Engineer: The starting design is a 114-residue nanobody against the CpXC domain-containing protein from Thermococcus sp. 21S7.

Nanobody sequence: QVQLVESGGGLVQAGGSLRLSCAASGSVTTDFSYGWYRQAPGKQRELVAAINQDGMIAYADSVKGRFTLSRDNAKNTVYLQMNSLKPEDTAVYYCNVVTIVNYWGQGTQVTVSS

Target sequence: MSSSFVECKILSIKVPVKCLKCGNTFEVDAWIADEQTTEIKDMGPEVQRIIEYDGECPKCGNHLYFEIYSWEYPPGFLEEIEIDHKEGIDFT

In silico complex, binder last:
Amino acid sequence: MSSSFVECKILSIKVPVKCLKCGNTFEVDAWIADEQTTEIKDMGPEVQRIIEYDGECPKCGNHLYFEIYSWEYPPGFLEEIEIDHKEGIDFT
Amino acid sequence: QVQLVESGGGLVQAGGSLRLSCAASGSVTTDFSYGWYRQAPGKQRELVAAINQDGMIAYADSVKGRFTLSRDNAKNTVYLQMNSLKPEDTAVYYCNVVTIVNYWGQGTQVTVSS
């Protein structure tokens, strides 16, 4: 019996999205695939994260994928987001 | 989509005050995270003040105690009250909303004469 979900300490975040096949809008649980401090600035560290999702639209089953980068600066504040790749999905 | 319109900039003597407004329209929600940035000639753009989706507010050290950020959710507007202005506060001030898409206003000029 695998218990890999219990042993994985992957942080997830909710991302509002729109399925491009059926137009359904909903939130997905995307996971943080990587996290690093890119710079120490005046108000604290700037933290970059790679955020990924791979799944299906709950309404129509369309395949949904994205990989985005986020920068947090100062701590607790979203500074910038860059979409690296997406399939079947748009952001709301 | 979101449109941001800044207003309230102008020319003011040192020691004076200005109040900037940033009005959001379009597909707005009450939990937007807003930032005020400024850029002086020949300098990099810098964060001045921000409010996150939880309502926490942060200020750059150079403006703490002089600038106050506030939000009026009924009007989808954030304000930057700038008191005790100094010539070094001279810059174009930009409003920013960060979601999965970064939205910027066109900026408003603030000029503080000595």

How does it sit?

Analyst: The structures are modelled, so every binding effect is a prediction rather than a measurement. Numbering is sequential along each chain, with no antibody scheme.

In the binder's CDR2, A50, N52 and A58 gather around target F77, and N52 hydrogen-bonds to the backbone of target G76. In CDR3, V98 lies along target L78, E79 and E80, while I100 meets target I68, I81 and F91. Binder N102 rests on target E80 and hydrogen-bonds to the backbone of target I81. Framework L47 touches target M43 and P74.

Engineer: Call the best design so far the baseline. How does T99->W, in CDR3, stack up against it?

Analyst: Behind it in predicted binding. T99 only grazes target L78 and I81. Tryptophan reaches target P16, but binder I100 loses its contact with target I81, which may cost more than the ring gains in this setting.

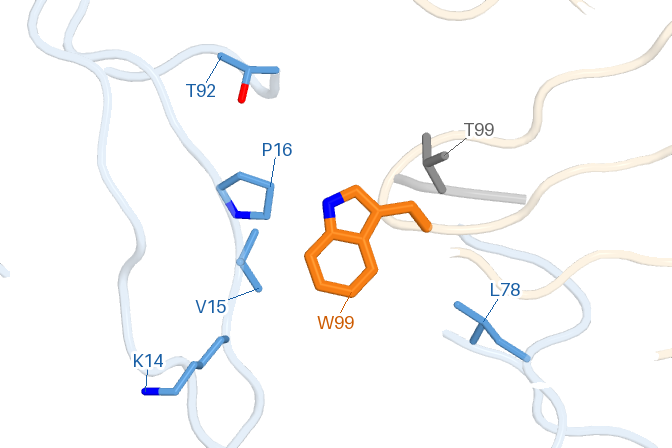
T99->W near target P16 and L78, with the old side chain gray, the new one orange and target residues blue. Here and below, any dashes link polar atoms that lie close in one sampled model; the description keeps to bonds found in a majority of the models.

Engineer: Does N52->G, in CDR2, raise, lower or preserve binding?

Analyst: It is predicted to lower it, and the variant has no reliable pose. Glycine has no side chain to bond with target G76 or lean on F77, which probably explains the loss.

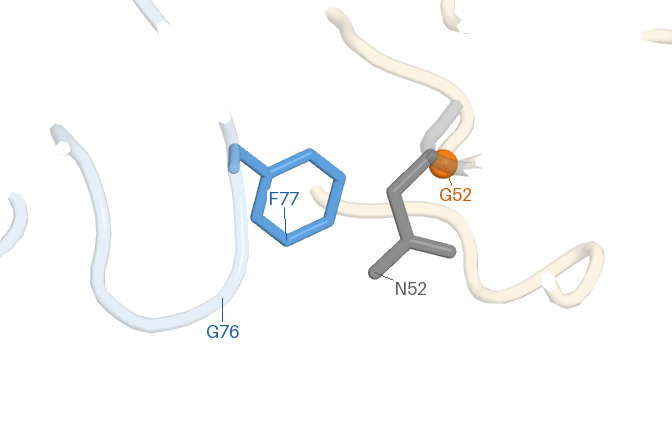
N52->G beside target G76 and F77, with the variant laid onto the earlier pose.

Engineer: Do S33->V in CDR1 and N102->R in CDR3 make a weaker binder?

Analyst: A stronger one, in fact, by prediction, and both enter the baseline. S33 has no steady contact, whereas valine meets the hydrophobic target residues F77 and L78. Arginine trades the backbone bond to target I81 for one to E79 and forms a salt bridge with target E80. Both suit their surroundings, but neither can be credited alone.

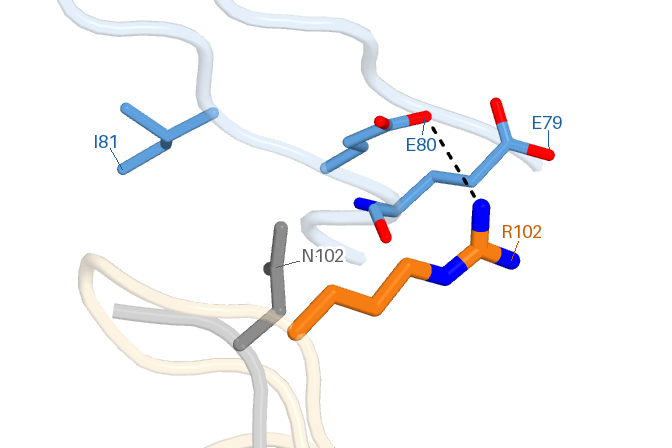
N102->R beside target E79, E80 and I81.

Engineer: How does T30->Y in CDR1, with A58->M in CDR2, compare with the baseline?

Analyst: Far behind in predicted binding, with no dependable pose. T30 has no lasting contact, while A58 sits against target F77. Methionine may be too long for that spot, though the tyrosine could also be responsible.

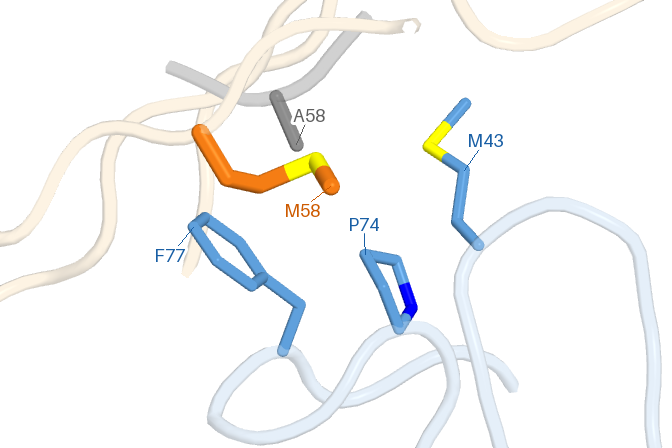
A58->M near target M43, P74 and F77.

Engineer: What do I57->V in CDR2 and V98->Y in CDR3 do to binding?

Analyst: They lower it greatly in the prediction, and the variant cannot be placed with confidence. I57 only brushes target F77, but V98 lies against target L78 and E79. A bulky ring could crowd that strand, although this round doesn't separate the edits.

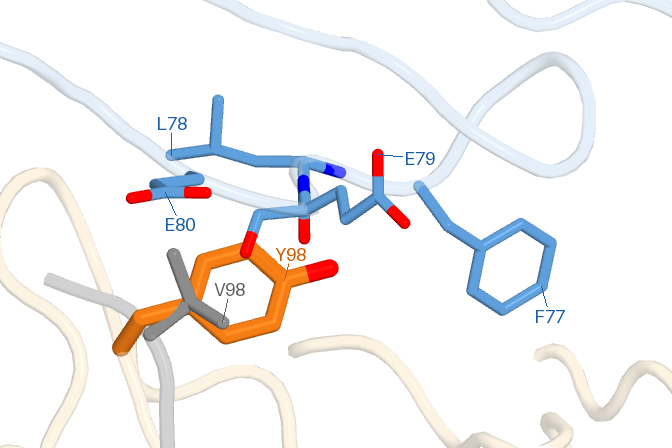
V98->Y beside target L78, E79 and E80, with the variant laid onto the earlier pose.

Engineer: Is the binder weaker with N52->D and Y59->W, both in CDR2?

Analyst: Yes, it is expected to be much weaker, and its pose is uncertain. Aspartate lacks the amide that lets N52 donate a hydrogen bond, so it may lose target G76 while putting a charge beside F77. Y59 scarcely reaches target M43, and the tryptophan's share is unknown.

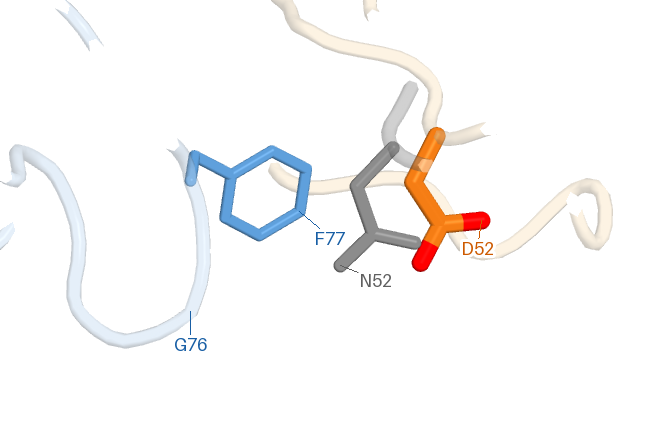
N52->D beside target G76 and F77, with the variant superimposed on the earlier pose.

Engineer: Where does V98->R alone stand against the baseline?

Analyst: Far behind on computed binding, with no trustworthy pose. Arginine might seem a match for target E79 and E80, but valine's close fit against L78 and E79 apparently calls for a compact side chain.

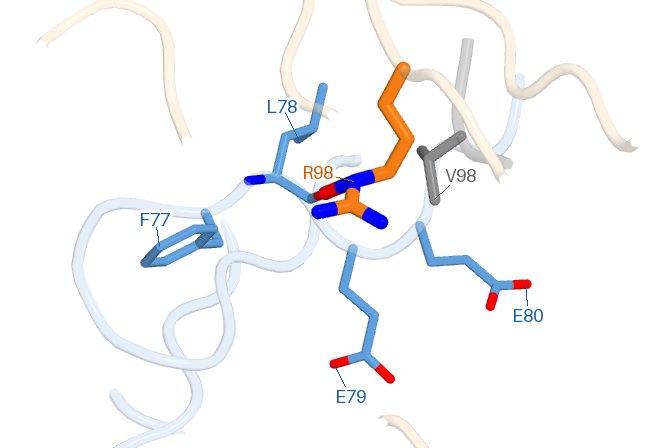
V98->R near target L78, E79 and E80.

Engineer: Does D31->Y, in CDR1, raise, lower or preserve binding?

Analyst: It raises predicted binding and joins the baseline. Neither residue touches the target steadily here, so the contacts don't explain the gain.

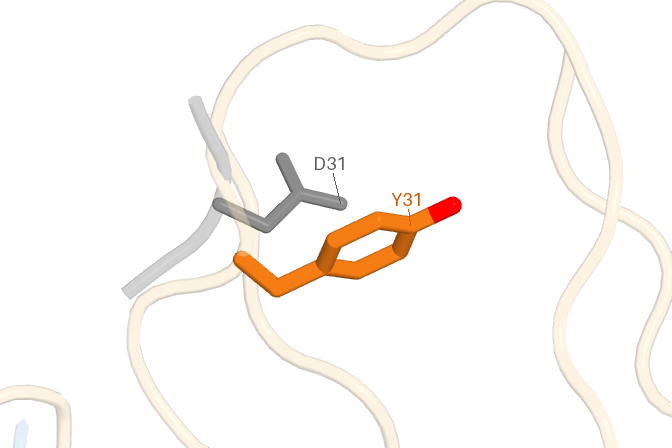
D31->Y, with no target residue close enough to be drawn.

Engineer: Might N52->T together with V98->R weaken the binder?

Analyst: Yes, greatly, by prediction, and no clear pose emerges. V98->R is already a large loss alone. Threonine may also fall short of asparagine's bond to target G76, but its effect is hidden here.

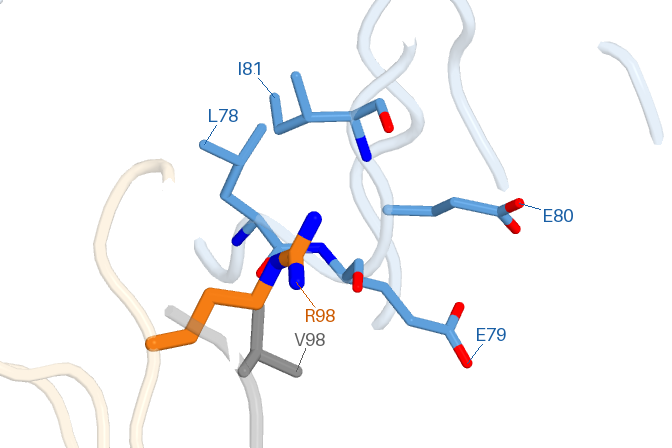
V98->R beside target L78, E79, E80 and I81.

Engineer: How do A58->Y and Y59->F, in CDR2, stack up?

Analyst: Far behind the baseline in predicted binding, without a reliable pose. Y59 loses only a hydroxyl at the margin of target M43, while A58 gains a whole ring against target F77. Crowding would fit the methionine round too, though neither isolates position 58.

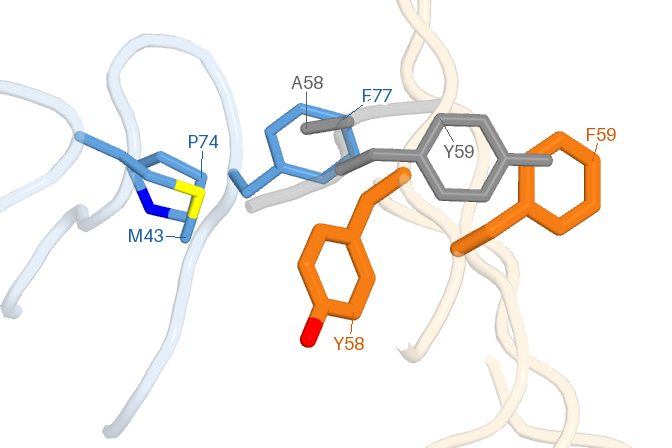
A58->Y and Y59->F near target M43, P74 and F77.

Engineer: What does I100->S, in CDR3, do to binding?

Analyst: It lowers it in the prediction. Isoleucine nestles against target I81 and F91, which the small, polar serine hardly reaches. That patch seems to need hydrophobic bulk.

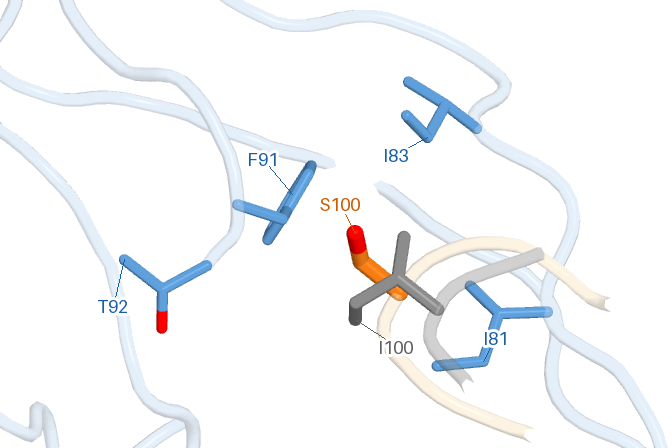
I100->S beside target I81, I83 and F91.

Engineer: Does V33->F, in CDR1, make a weaker binder?

Analyst: Yes, a far weaker one, as modelled. Phenylalanine keeps valine's contacts with target F77 and L78 and adds E79, which also gains a hydrogen bond from binder Y37. Binder E46 even leaves the like-charged target D42. However, binder V98 shifts from target L78 to I81, so the ring may be distorting the fit despite the added contacts.

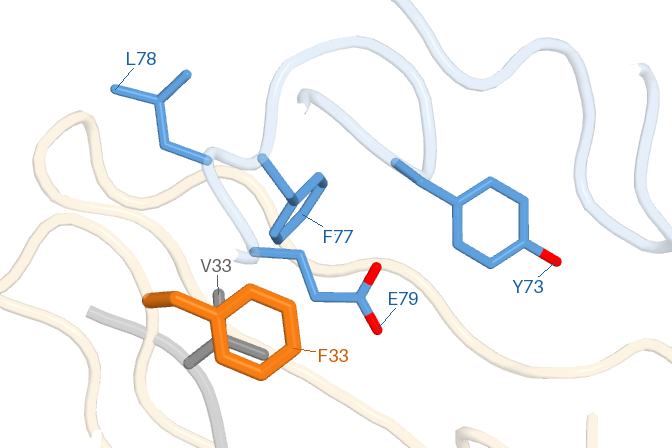
V33->F among target Y73, F77, L78 and E79.

Engineer: How does T99->W fare against the present baseline?

Analyst: Ahead of it in predicted binding, so this time it stays. T99 just skims target I81, whereas W99 lies against target P16 and L78 and hydrogen-bonds to the backbone of T92. Binder Y31 now reaches target P16, and binder A60 meets target M43. Binder F32, L47 and R102 give up packing against target L78, P74 and E79, respectively.

The baseline has acquired Y31, V33 and R102 since this edit first lost. Y31 and W99 may cooperate around target P16, but no round isolates that pairing.

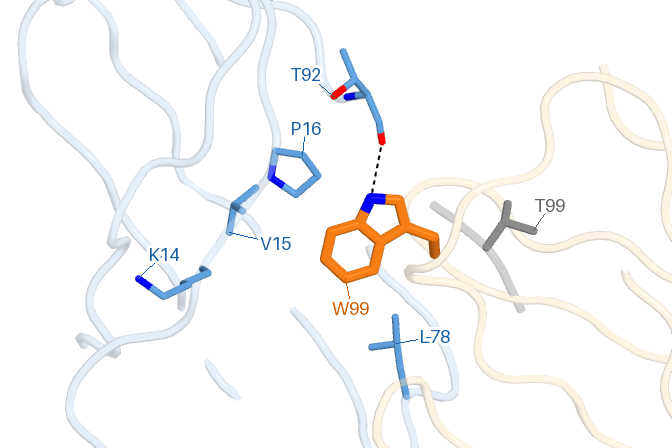
T99->W near target P16, L78 and T92.

Engineer: Does Y34->W, in CDR1, raise, lower or preserve binding?

Analyst: It roughly preserves predicted binding. Neither ring has a steady contact with the target, and the baseline keeps Y34.

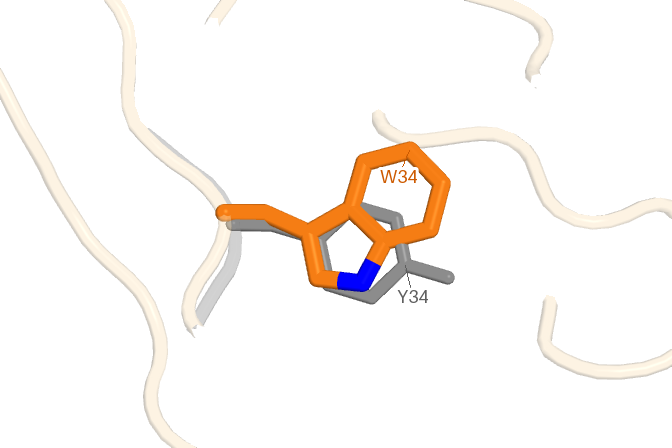
Y34->W, with no target residue near enough to be drawn.

Engineer: Would W99->V weaken the binder?

Analyst: Yes, the predicted loss is large. Valine only grazes target L78 and I81, giving up P16 and the bond to T92. Binder Y31 and A60 lose their contacts too, although F32 and L47 recover theirs. Like threonine, valine is probably too short to support the arrangement around target P16.

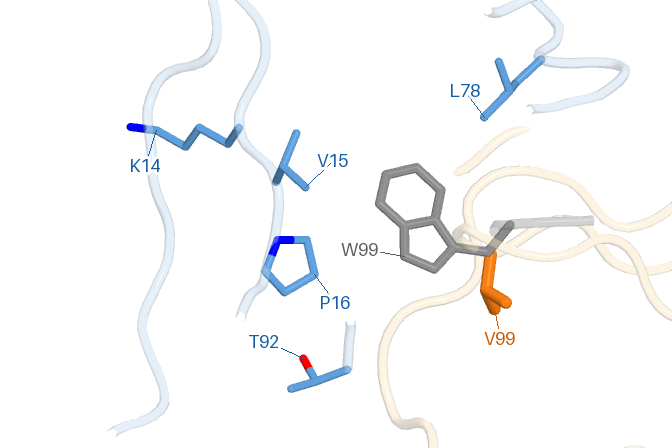
W99->V near target P16, L78 and T92.

Engineer: How do F32->A and V33->T, both in CDR1, compare with the baseline?

Analyst: Ahead on computed binding, and both are kept. Position 32 has no steady contact before or after. Threonine, about valine's size, no longer leans on target F77 but stays against L78 and hydrogen-bonds to its backbone. Binder V98 gains target E80, and W99 gains target V15 and I81 while losing its bond to T92. The new hydrogen bond may help, as may removing the ring at 32.

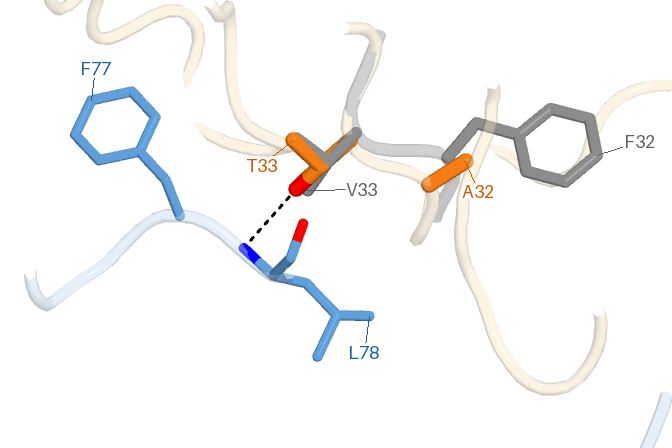
V33->T and F32->A beside target F77 and L78.

Engineer: What happens to binding with I57->F in CDR2 and R102->Y in CDR3?

Analyst: It is predicted to fall. Either residue at 57 only brushes target F77. Tyrosine at 102 loses the salt bridge with target E80 and the backbone bond to E79, while binder W99 trades target V15 for its bond to T92. Losing arginine is the likelier cause, though the edits come together.

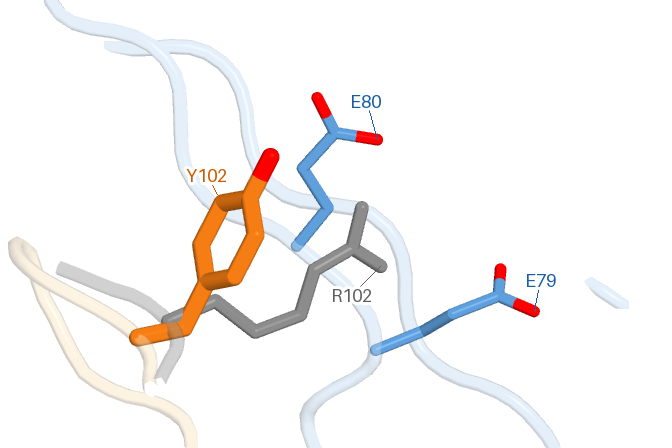
R102->Y beside target E79 and E80.

Engineer: Which design is best overall?

Analyst: The one carrying D31->Y, F32->A, S33->T, T99->W and N102->R. It is predicted to bind far better than the start, with a confidently modelled interface.

Its sequence: QVQLVESGGGLVQAGGSLRLSCAASGSVTTYATYGWYRQAPGKQRELVAAINQDGMIAYADSVKGRFTLSRDNAKNTVYLQMNSLKPEDTAVYYCNVVWIVRYWGQGTQVTVSS

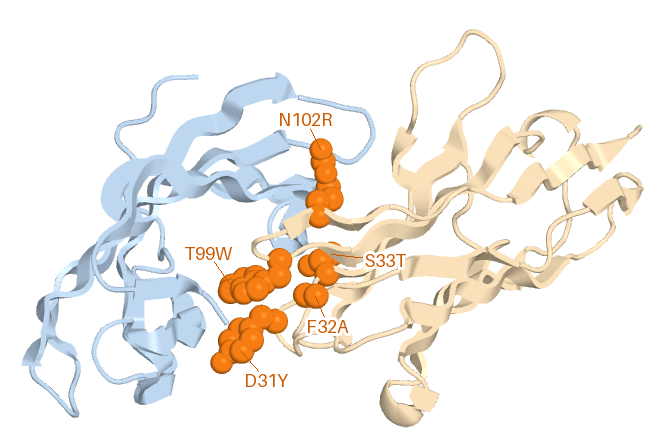
The whole final complex, with the target pale blue, the binder pale orange and side chains that differ from the start as orange spheres.

Engineer: What does this target want from a binder?

Analyst: The predictions favor a close fit along the target's G76 to I81 stretch, combining hydrophobic contact with hydrogen bonds to its backbone. Around target F77, that means small A50 and A58 and the amide of N52. Along target L78 to E80, it means a small branched residue at binder position 33, compact V98, and R102 to pair with the acid. Binder I100 supplies hydrophobic bulk for target I81, I83 and F91.

Large rings are favored toward target P16. In the best design, binder Y31 lies against target K14 and P16 and hydrogen-bonds to E27, while binder W99 covers target V15, P16, L78 and I81. The tryptophan's predicted benefit depends on the other edits present.

The predictions argue against phenylalanine at binder position 33, arginine at 98, glycine at 52, serine at 100, and shrinking W99 once it is established. Paired edits also cast doubt on bulk at 58, a ring at 98 and replacing R102.